A phenylalanine on a strand, followed by two glycines, is the most distinctive residue of this target site, which also takes in a glycine-rich loop and an alanine-rich helix face. The target is a class II aldolase/adducin N-terminal domain-containing protein from a Dehalococcoidia bacterium.

Target sequence: MTSDADHNESVAGLDWRGLIEVGRDLYLTGLVTSHGGNLSLERFGGGALITRTGGMLGHLSEADLVPINGGGQRDRREDPEPSSNTAVHLAIYANQPEAKAVIHAHAVYTVAVCERWEAIDPPNVEGKRFLGRVPVLDLQVGEEALPVAEALRERRIVAVRGHGTFAWGTDIWDALRVTSALEESSQLIHLRGVTTRPPPPPA

The binder is a 77-residue minibinder that meets the site with two helices.

Starting sequence: QRRRSRSSSSSEEKIALAILKLRLKNLQRYLREAERRLRRSGGEGGEDDRKEIDELTEEIKAVKEQIREAAAELAES

Here is the predicted structure of the unmutated complex.
């Protein structure tokens, strides 16, 4: 029996409104398509409040946010199915104690850049300072959880070749900052490649 | 459309259990580290470490319960 009071208790203290606002920002800035991407906040005990499968990040409501436990099970069976990336989100939380929010984005310039690179070296001052060298992983969908979590022990964001990015933050806005910073750096790399010679080989 | 879901469901359950065990392993390590810090301080100025220890202990209990539930469900499948 689901009620508004039961739903509110399962998400009490979490910034679920921030998830909705960031989802909209991701869509409006082109970091996700209409049905792409997913977001979550960590819950006590290793669970998450995560966007549902088939959700539209630009149009989220509270009903699109699914409370799950650390095993990936919904609090209530009548809740929507959580994102197909649930295991990746939970693995990040399991392996990074500072992570309180996770964003998966389809960051088009980042995906384009990582087709040619084993890592992304931001060319701009803020990208260098904030992100440092960003790992690029070659992984199959469905095999991403543990390798992504391992990469994010020492990094804020990782790119998965052909797929997108996974970033964590101390809150959802921090995760957005990380995601958007990499896309800016990646756009700059792409634009340099269009107008100049290719970048030098990695050291 | 869902031809992978039945096989994926079993694989997903195994992955979920592995993630929970990873979380428990990490939480236990963090607890030991926090306990060591508190012992080195002699208790003075260790309020943050005591708070962390309490929170980790509570979280470990929750994760152990989730592991028992997940393992039981996998065994029944």
């Amino acid at each position: 029996m689901t009620s508004d009071a039961d739903h509110n208790e399962s998400v009490a203290g979490l910034d679920w409104r921030g998830l909705i606002e960031v989802g909209r920002d991701l869509y409006l800035t082109g970091l996700v398509t209409s049905h792409g991407g997913n977001l979550s906040l960590e819950r006590f005990g290793g669970g998450a409040l995560i966007t549902r499968t088939g959700g539209m990040l630009g149009h989220l409501s509270e009903a699109d946010l699914v409370p799950i436990n650390g095993g990936g099970q919904r609090d209530r069976r009548e809740d929507p199915e959580p994102s197909s990336n649930t295991a990746v989100h939970l693995a990040i939380y399991a392996n990074q104690p500072e992570a309180k929010a996770v964003i998966h984005a389809h960051a088009v310039y980042t995906v384009a850049v990582c087709e040619r690179w084993e890592a992304i070296d931001p060319p701009n001052v803020e990208g260098k300072r904030f992100l440092g060298r960003v790992p690029v992983l070659d992984l199959q969908v469905g095999e991403e959880a543990l390798p992504v979590a391992e990469a994010l022990r020492e990094r804020r964001i990782v790119a998965v070749r052909g797929h997108g990015t996974f970033a964590w933050g101390t809150d959802i806005w921090d995760a957005l900052r990380v995601t958007s910073a990499l896309e800016e750096s990646s756009q700059l790399i792409h634009l340099r490649g269009v107008t100049t010679r290719p970048p030098p080989p990695p050291a | 459309q869902r031809r992978r879901s039945r096989s994926s469901s079993s694989s997903e359950e195994k992955i979920a259990l592995a993630i929970l065990k990873l979380r428990l392993k990490n939480l236990q390590r963090y607890l030991r580290e926090a306990e060591r810090r508190l012992r080195r301080s002699g208790g003075e100025g260790g309020e943050d470490d005591r708070k962390e220890i309490d929170e980790l202990t509570e979280e470990i209990k929750a994760v152990k319960e989730q592991i028992r539930e997940a393992a039981a469900e996998l065994a029944e499948s």

All structures here are predicted, and the binding outcomes are computed from them, not measured. Each mutant is built on and compared with the reference, the best design so far, which is initially the starting sequence.

## Mutant 1: L20A and A62E

L20, on binder helix 1, lies against target G70 and G71, while A62 on helix 2 grazes target F44 and G45. When L20A and A62E are introduced, predicted binding is greatly weakened. The binder cannot be placed reliably, so there are no new contacts to read. Less cover for the glycine loop or a charge beside target F44 could each be responsible.

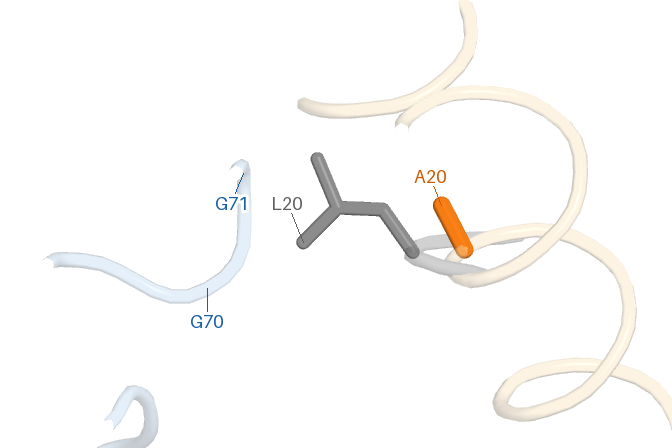
L20A beside target G70 and G71, with the old side chain gray, the new one orange and target residues blue. Here and below, any dashes link polar atoms that lie close in one sampled model; the text goes by what most predictions agree on, which may be fewer bonds.

## Mutant 2: A16F and Y30R

On binder helix 1, A16 touches only target G71, and Y30 rests on target P97. One would expect the A16F/Y30R mutant to bind more tightly, and it becomes the reference. F16 reaches target G71, G72, T86, A87 and L90, while R30 stays on P97. The ring plausibly fills the space between the target's loop and helix, although the two changes are not tested separately.

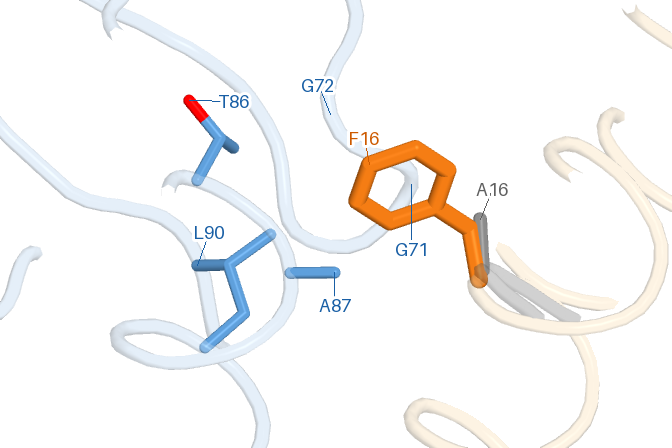
A16F among target G71, G72, T86, A87 and L90.

## Mutant 3: I19Q and Q66N

Binder I19 sits on A87, L90 and A91 of the target helix, and Q66, on binder helix 2, hydrogen-bonds to the backbone of target G45 and G70. After I19Q and Q66N, the modelled interface is far less stable. No dependable pose emerges. Glutamine may be too polar for that nonpolar patch, and asparagine may be too short to bridge the glycines.

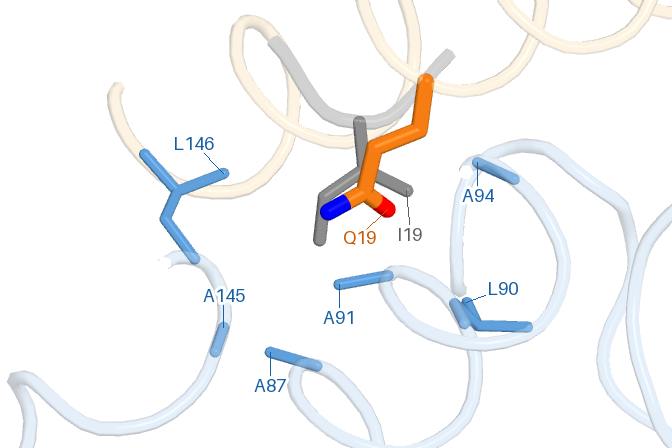
I19Q with target A87, L90, A91, A94, A145 and L146.

## Mutant 4: L20T and E55D

Binder L20 covers target G70 and G71, and E55 on helix 2 brushes target F44. Under L20T and E55D, predicted affinity moves downward. T20 only skims target G70, D55 has no lasting contact, and binder Q66 loses its bond to that glycine. Threonine is probably too short to cover the loop, though D55 may contribute.

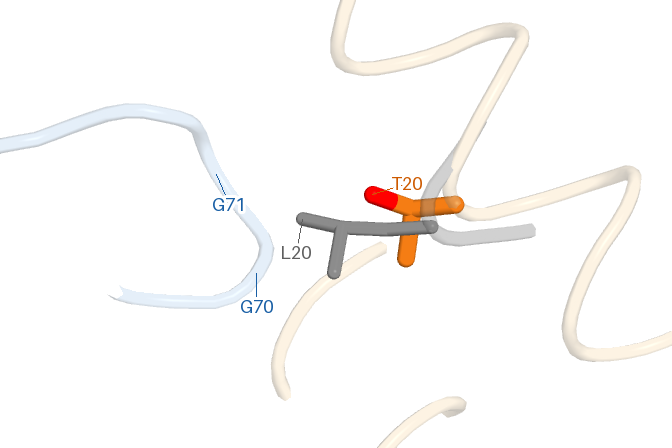
L20T next to target G70 and G71.

## Mutant 5: L20T and E59S

The same change at the glycine loop now comes with E59S on binder helix 2, where E59 lies on target F44 and G45, near the like charge of target E42. In this mutant, predicted recognition is poorer than in the reference. T20 hardly reaches the loop, S59 holds no contact, and binder R23 and Q66 lose some of theirs. A second decline with threonine suggests that position 20 needs leucine's reach.

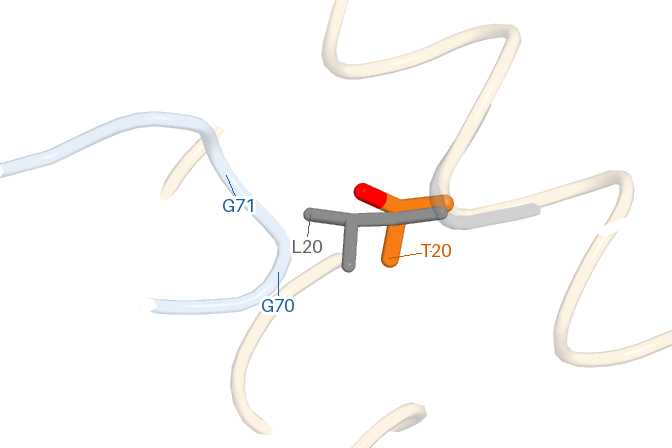
L20T at target G70 and G71.

## Mutant 6: R2L and E58W

R2, in the binder's N-terminal loop, has no stable target contact, while E58 on helix 2 leans on target F44. Following R2L and E58W, the binder is predicted to bind about as strongly as before, and the reference stands. L2 stays unengaged, and W58 merely brushes target G45. The large ring apparently finds nothing to settle into.

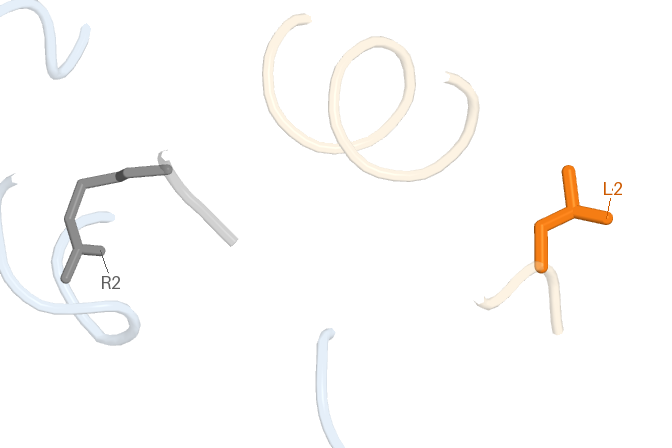
R2L, with the old binder laid onto the new pose and no target residue close enough to draw.

## Mutant 7: R23L and E59I

R23 on binder helix 1 forms a salt bridge with target E42, touches target G46 and A94, and hydrogen-bonds to the backbone of target Y93. Binder E59 rests on target F44 and G45. When R23L and E59I enter the reference, computed binding is weakened. I59 keeps the same packing partners, but L23 retains only G46, and binder N26 loses its bond to target N95. Leucine seems unable to span from the target's strand to its helix.

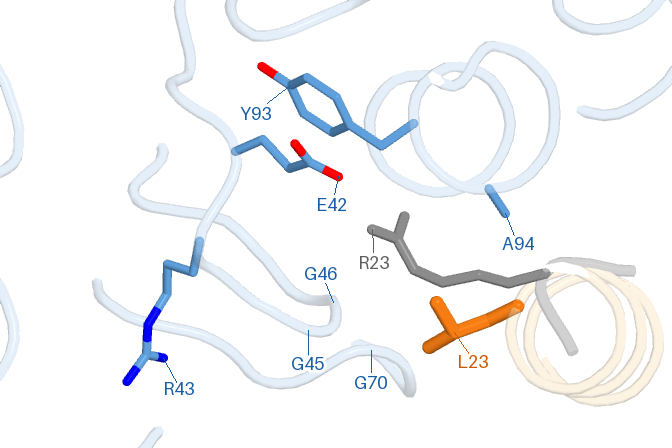
R23L with target E42, G45, G46, Y93 and A94.

## Mutant 8: N26E and R30N

Farther along binder helix 1, N26 hydrogen-bonds to target N95 and the backbone of target A94, and R30 lies on target P97. One would expect the N26E/R30N mutant to bind much more weakly. E26 just grazes A94, N30 leaves the proline, and binder R23 and Q66 also shed contacts. Glutamate cannot donate a hydrogen bond to a backbone carbonyl, which may explain part of the loss.

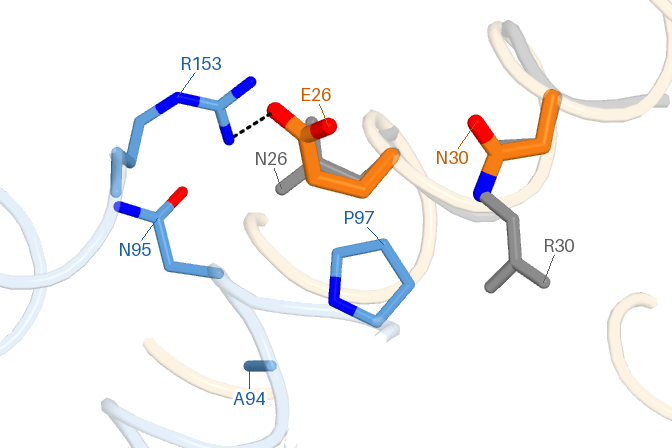
N26E and R30N with target A94, N95, P97 and R153.

## Mutant 9: F16Y and R30Q

Binder F16 lies between the target's loop and helix, and binder R30 touches target P97. After F16Y and R30Q, the modelled interface is about as stable as before, so neither is kept. Y16 meets the same residues as F16, and Q30 still reaches P97. Preserved packing probably explains the tie, despite some contacts lost at binder R23 and Q66.

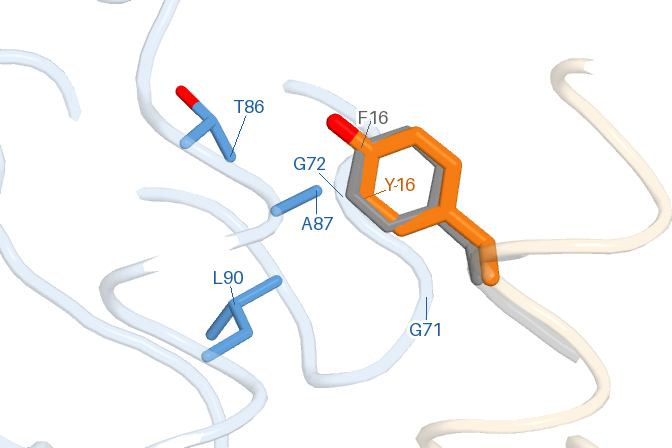
F16Y among target G71, G72, T86, A87 and L90.

## Mutant 10: K51R and E73A

On binder helix 2, K51 has no regular partner and E73 hydrogen-bonds to target Q73. Under K51R and E73A, predicted affinity hardly moves, and the reference is unchanged. Neither new residue engages the target. The lost hydrogen bond looks dispensable, perhaps because water readily replaces it.

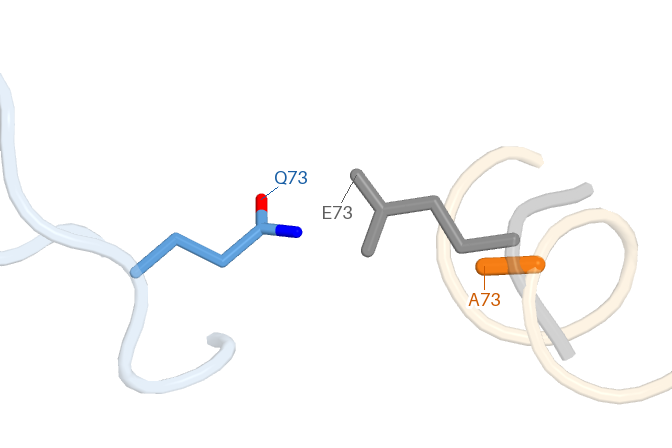
Binder E73A opposite target Q73.

## Mutant 11: F16L and R23L

Binder F16 links the target helix to the glycine loop, and binder R23 links it to the strand. In the F16L/R23L mutant, computed recognition is far poorer. L16 keeps only target G71, and L23 only target G46. The pose shifts, bringing binder A18 onto target L146 and binder E55 and L56 onto target F44. These contacts apparently cannot make up for losing both bridges.

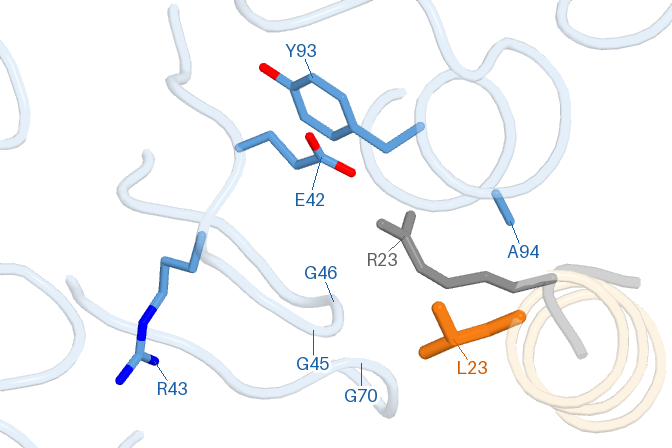
R23L near target E42, G45, G46, Y93 and A94.

## Mutant 12: R2L and L20I

Binder R2 is free of the target, and binder L20 lies over target G70 and G71. Following R2L and L20I, the binder is expected to bind more weakly. L2 remains free and I20 touches both glycines, so the contacts do not explain the drop. Since R2L is tolerated in mutant 6, I suspect that a β-branched side chain fits this loop less well, as threonine also suggests.

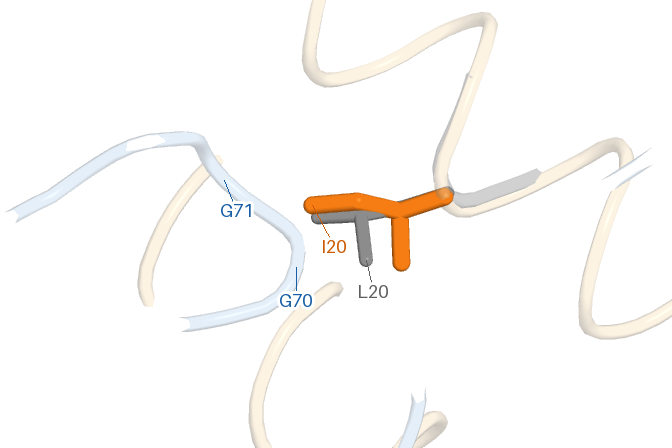
L20I beside target G70 and G71.

## Mutant 13: R2V and E59A

Binder R2 has no partner, while binder E59 touches target F44 and G45 close to target E42. With R2V and E59A introduced, predicted binding is essentially unchanged, and neither is carried forward. Neither V2 nor A59 holds on to the target. Relief of charge repulsion may offset the lost packing.

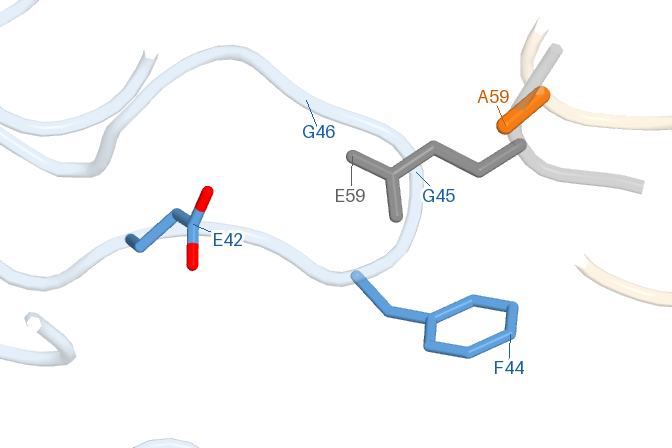
E59A with target E42, F44, G45 and G46.

## Mutant 14: L22H and E59T

L22 on binder helix 1 covers target A94 and N95, and binder E59 meets target F44 and G45. One would expect the L22H/E59T mutant to bind far more weakly. H22 gains a hydrogen bond to N95 but leaves A94, T59 disengages, and binder L20, R23 and Q66 lose contacts. Because alanine is tolerated at 59, lost nonpolar packing at 22 is the likelier cause, though threonine is not excluded.

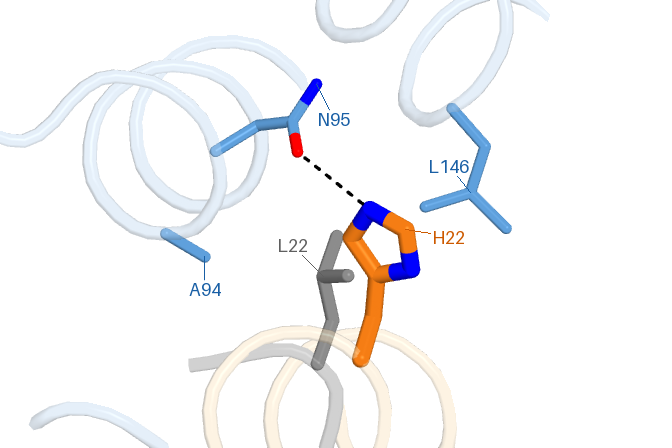
L22H with target A94, N95 and L146.

## Mutant 15: R23Y and E73M

Binder R23 pairs with target E42 and contacts target G46, Y93 and A94, while binder E73 bonds to target Q73. After R23Y and E73M, the modelled interface is more stable, and this mutant becomes the reference. Y23 lies across target G45, G46 and A94, and M73 scarcely meets Q73. Binder E59 and Q66 gain hydrogen bonds to the backbone of target G45 and G71 respectively, and binder A62 settles on target F44. A flat ring plausibly suits the exposed glycines while still reaching the helix, making the salt bridge unnecessary. A contribution from M73 remains possible.

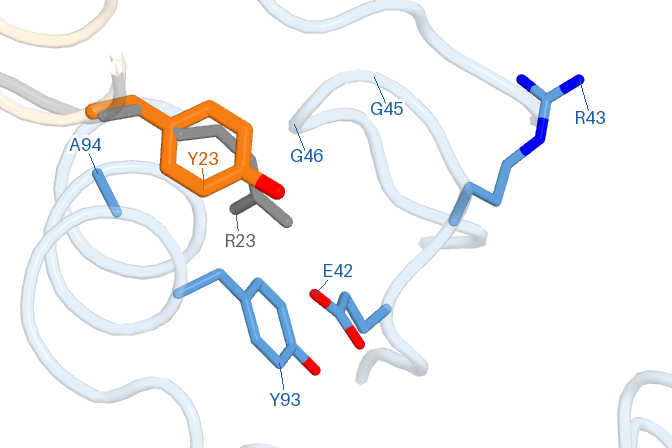
R23Y with target E42, G45, G46, Y93 and A94.

## Mutant 16: E55D and E58K

On binder helix 2, E55 now has no persistent contact and E58 skims target F44. Under E55D and E58K, computed affinity stays about level, so the reference remains. D55 is unengaged and K58 rests on F44, while binder Y23 slips off target G45. This edge of the interface seems to matter little.

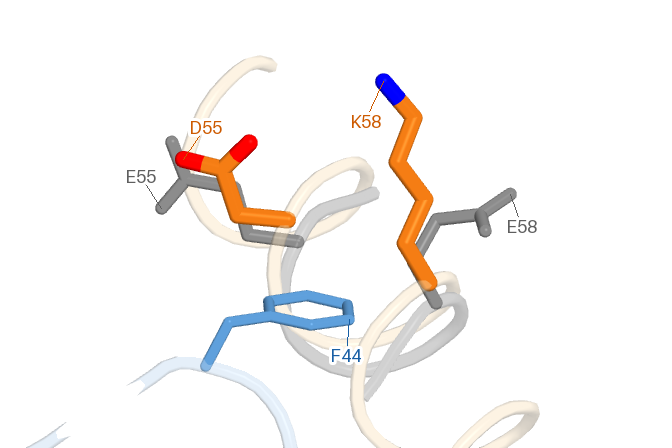
E58K and E55D near target F44.

## Mutant 17: L22G and Y23H

Binder L22 covers target A94 and N95, and binder Y23 spans target G45, G46 and A94. In the L22G/Y23H mutant, predicted recognition is far poorer than in the reference. The pose is too uncertain to assign contacts. Glycine removes a side chain and may loosen the helix, while histidine offers a smaller, more polar ring, and either could be responsible.

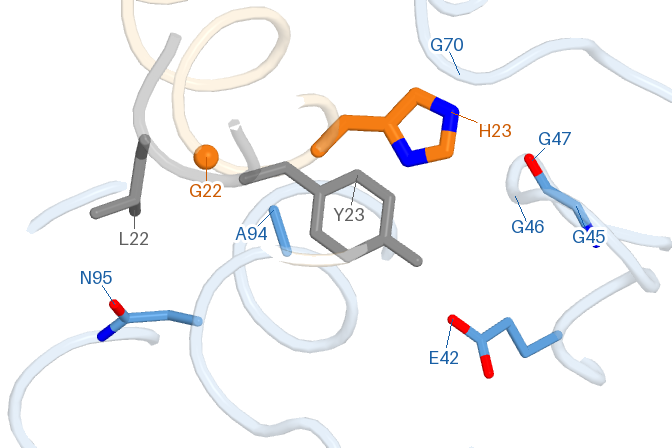
Y23H and L22G with target E42, G45, G46, G47, G70, A94 and N95.

## The best design

The best design is mutant 15, which carries A16F, R23Y, Y30R and E73M. It is predicted to bind far better than the starting design, and its interface is modelled with confidence.

Final sequence: QRRRSRSSSSSEEKIFLAILKLYLKNLQRRLREAERRLRRSGGEGGEDDRKEIDELTEEIKAVKEQIREAAAMLAES

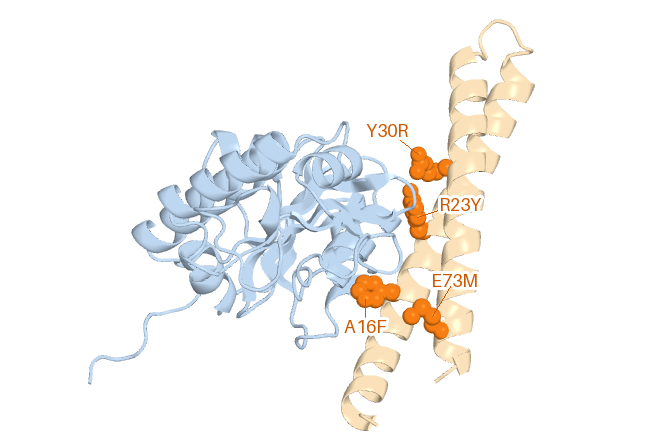
The final complex, with the target pale blue, the binder pale orange and the side chains that differ from the start as orange spheres.

## What this target wants

The predictions favor a binder whose first helix lays flat or nonpolar side chains over the target's glycines and alanines. Binder position 16 does best with phenylalanine or tyrosine between the glycine loop and the helix, and position 23 with tyrosine reaching from target G45 and G46 to A94. Between them, the favored binder residues are I19 and L22 against the target helix and L20 against the loop. The favored polar contacts are largely to target backbone, through the amides of binder N26 and Q66. On helix 2, binder E59, A62 and V63 cover target F44 and G45, while arginine or glutamine at binder position 30 reaches target P97.

The models tolerate some variation at binder positions 2, 51, 55, 58, 59 and 73. They disfavor designs with short or β-branched residues at 20, leucine at 16 or 23, glutamine at 19, histidine or glycine at 22, or glutamate at 26. Since every change comes with a partner, these preferences remain inferences.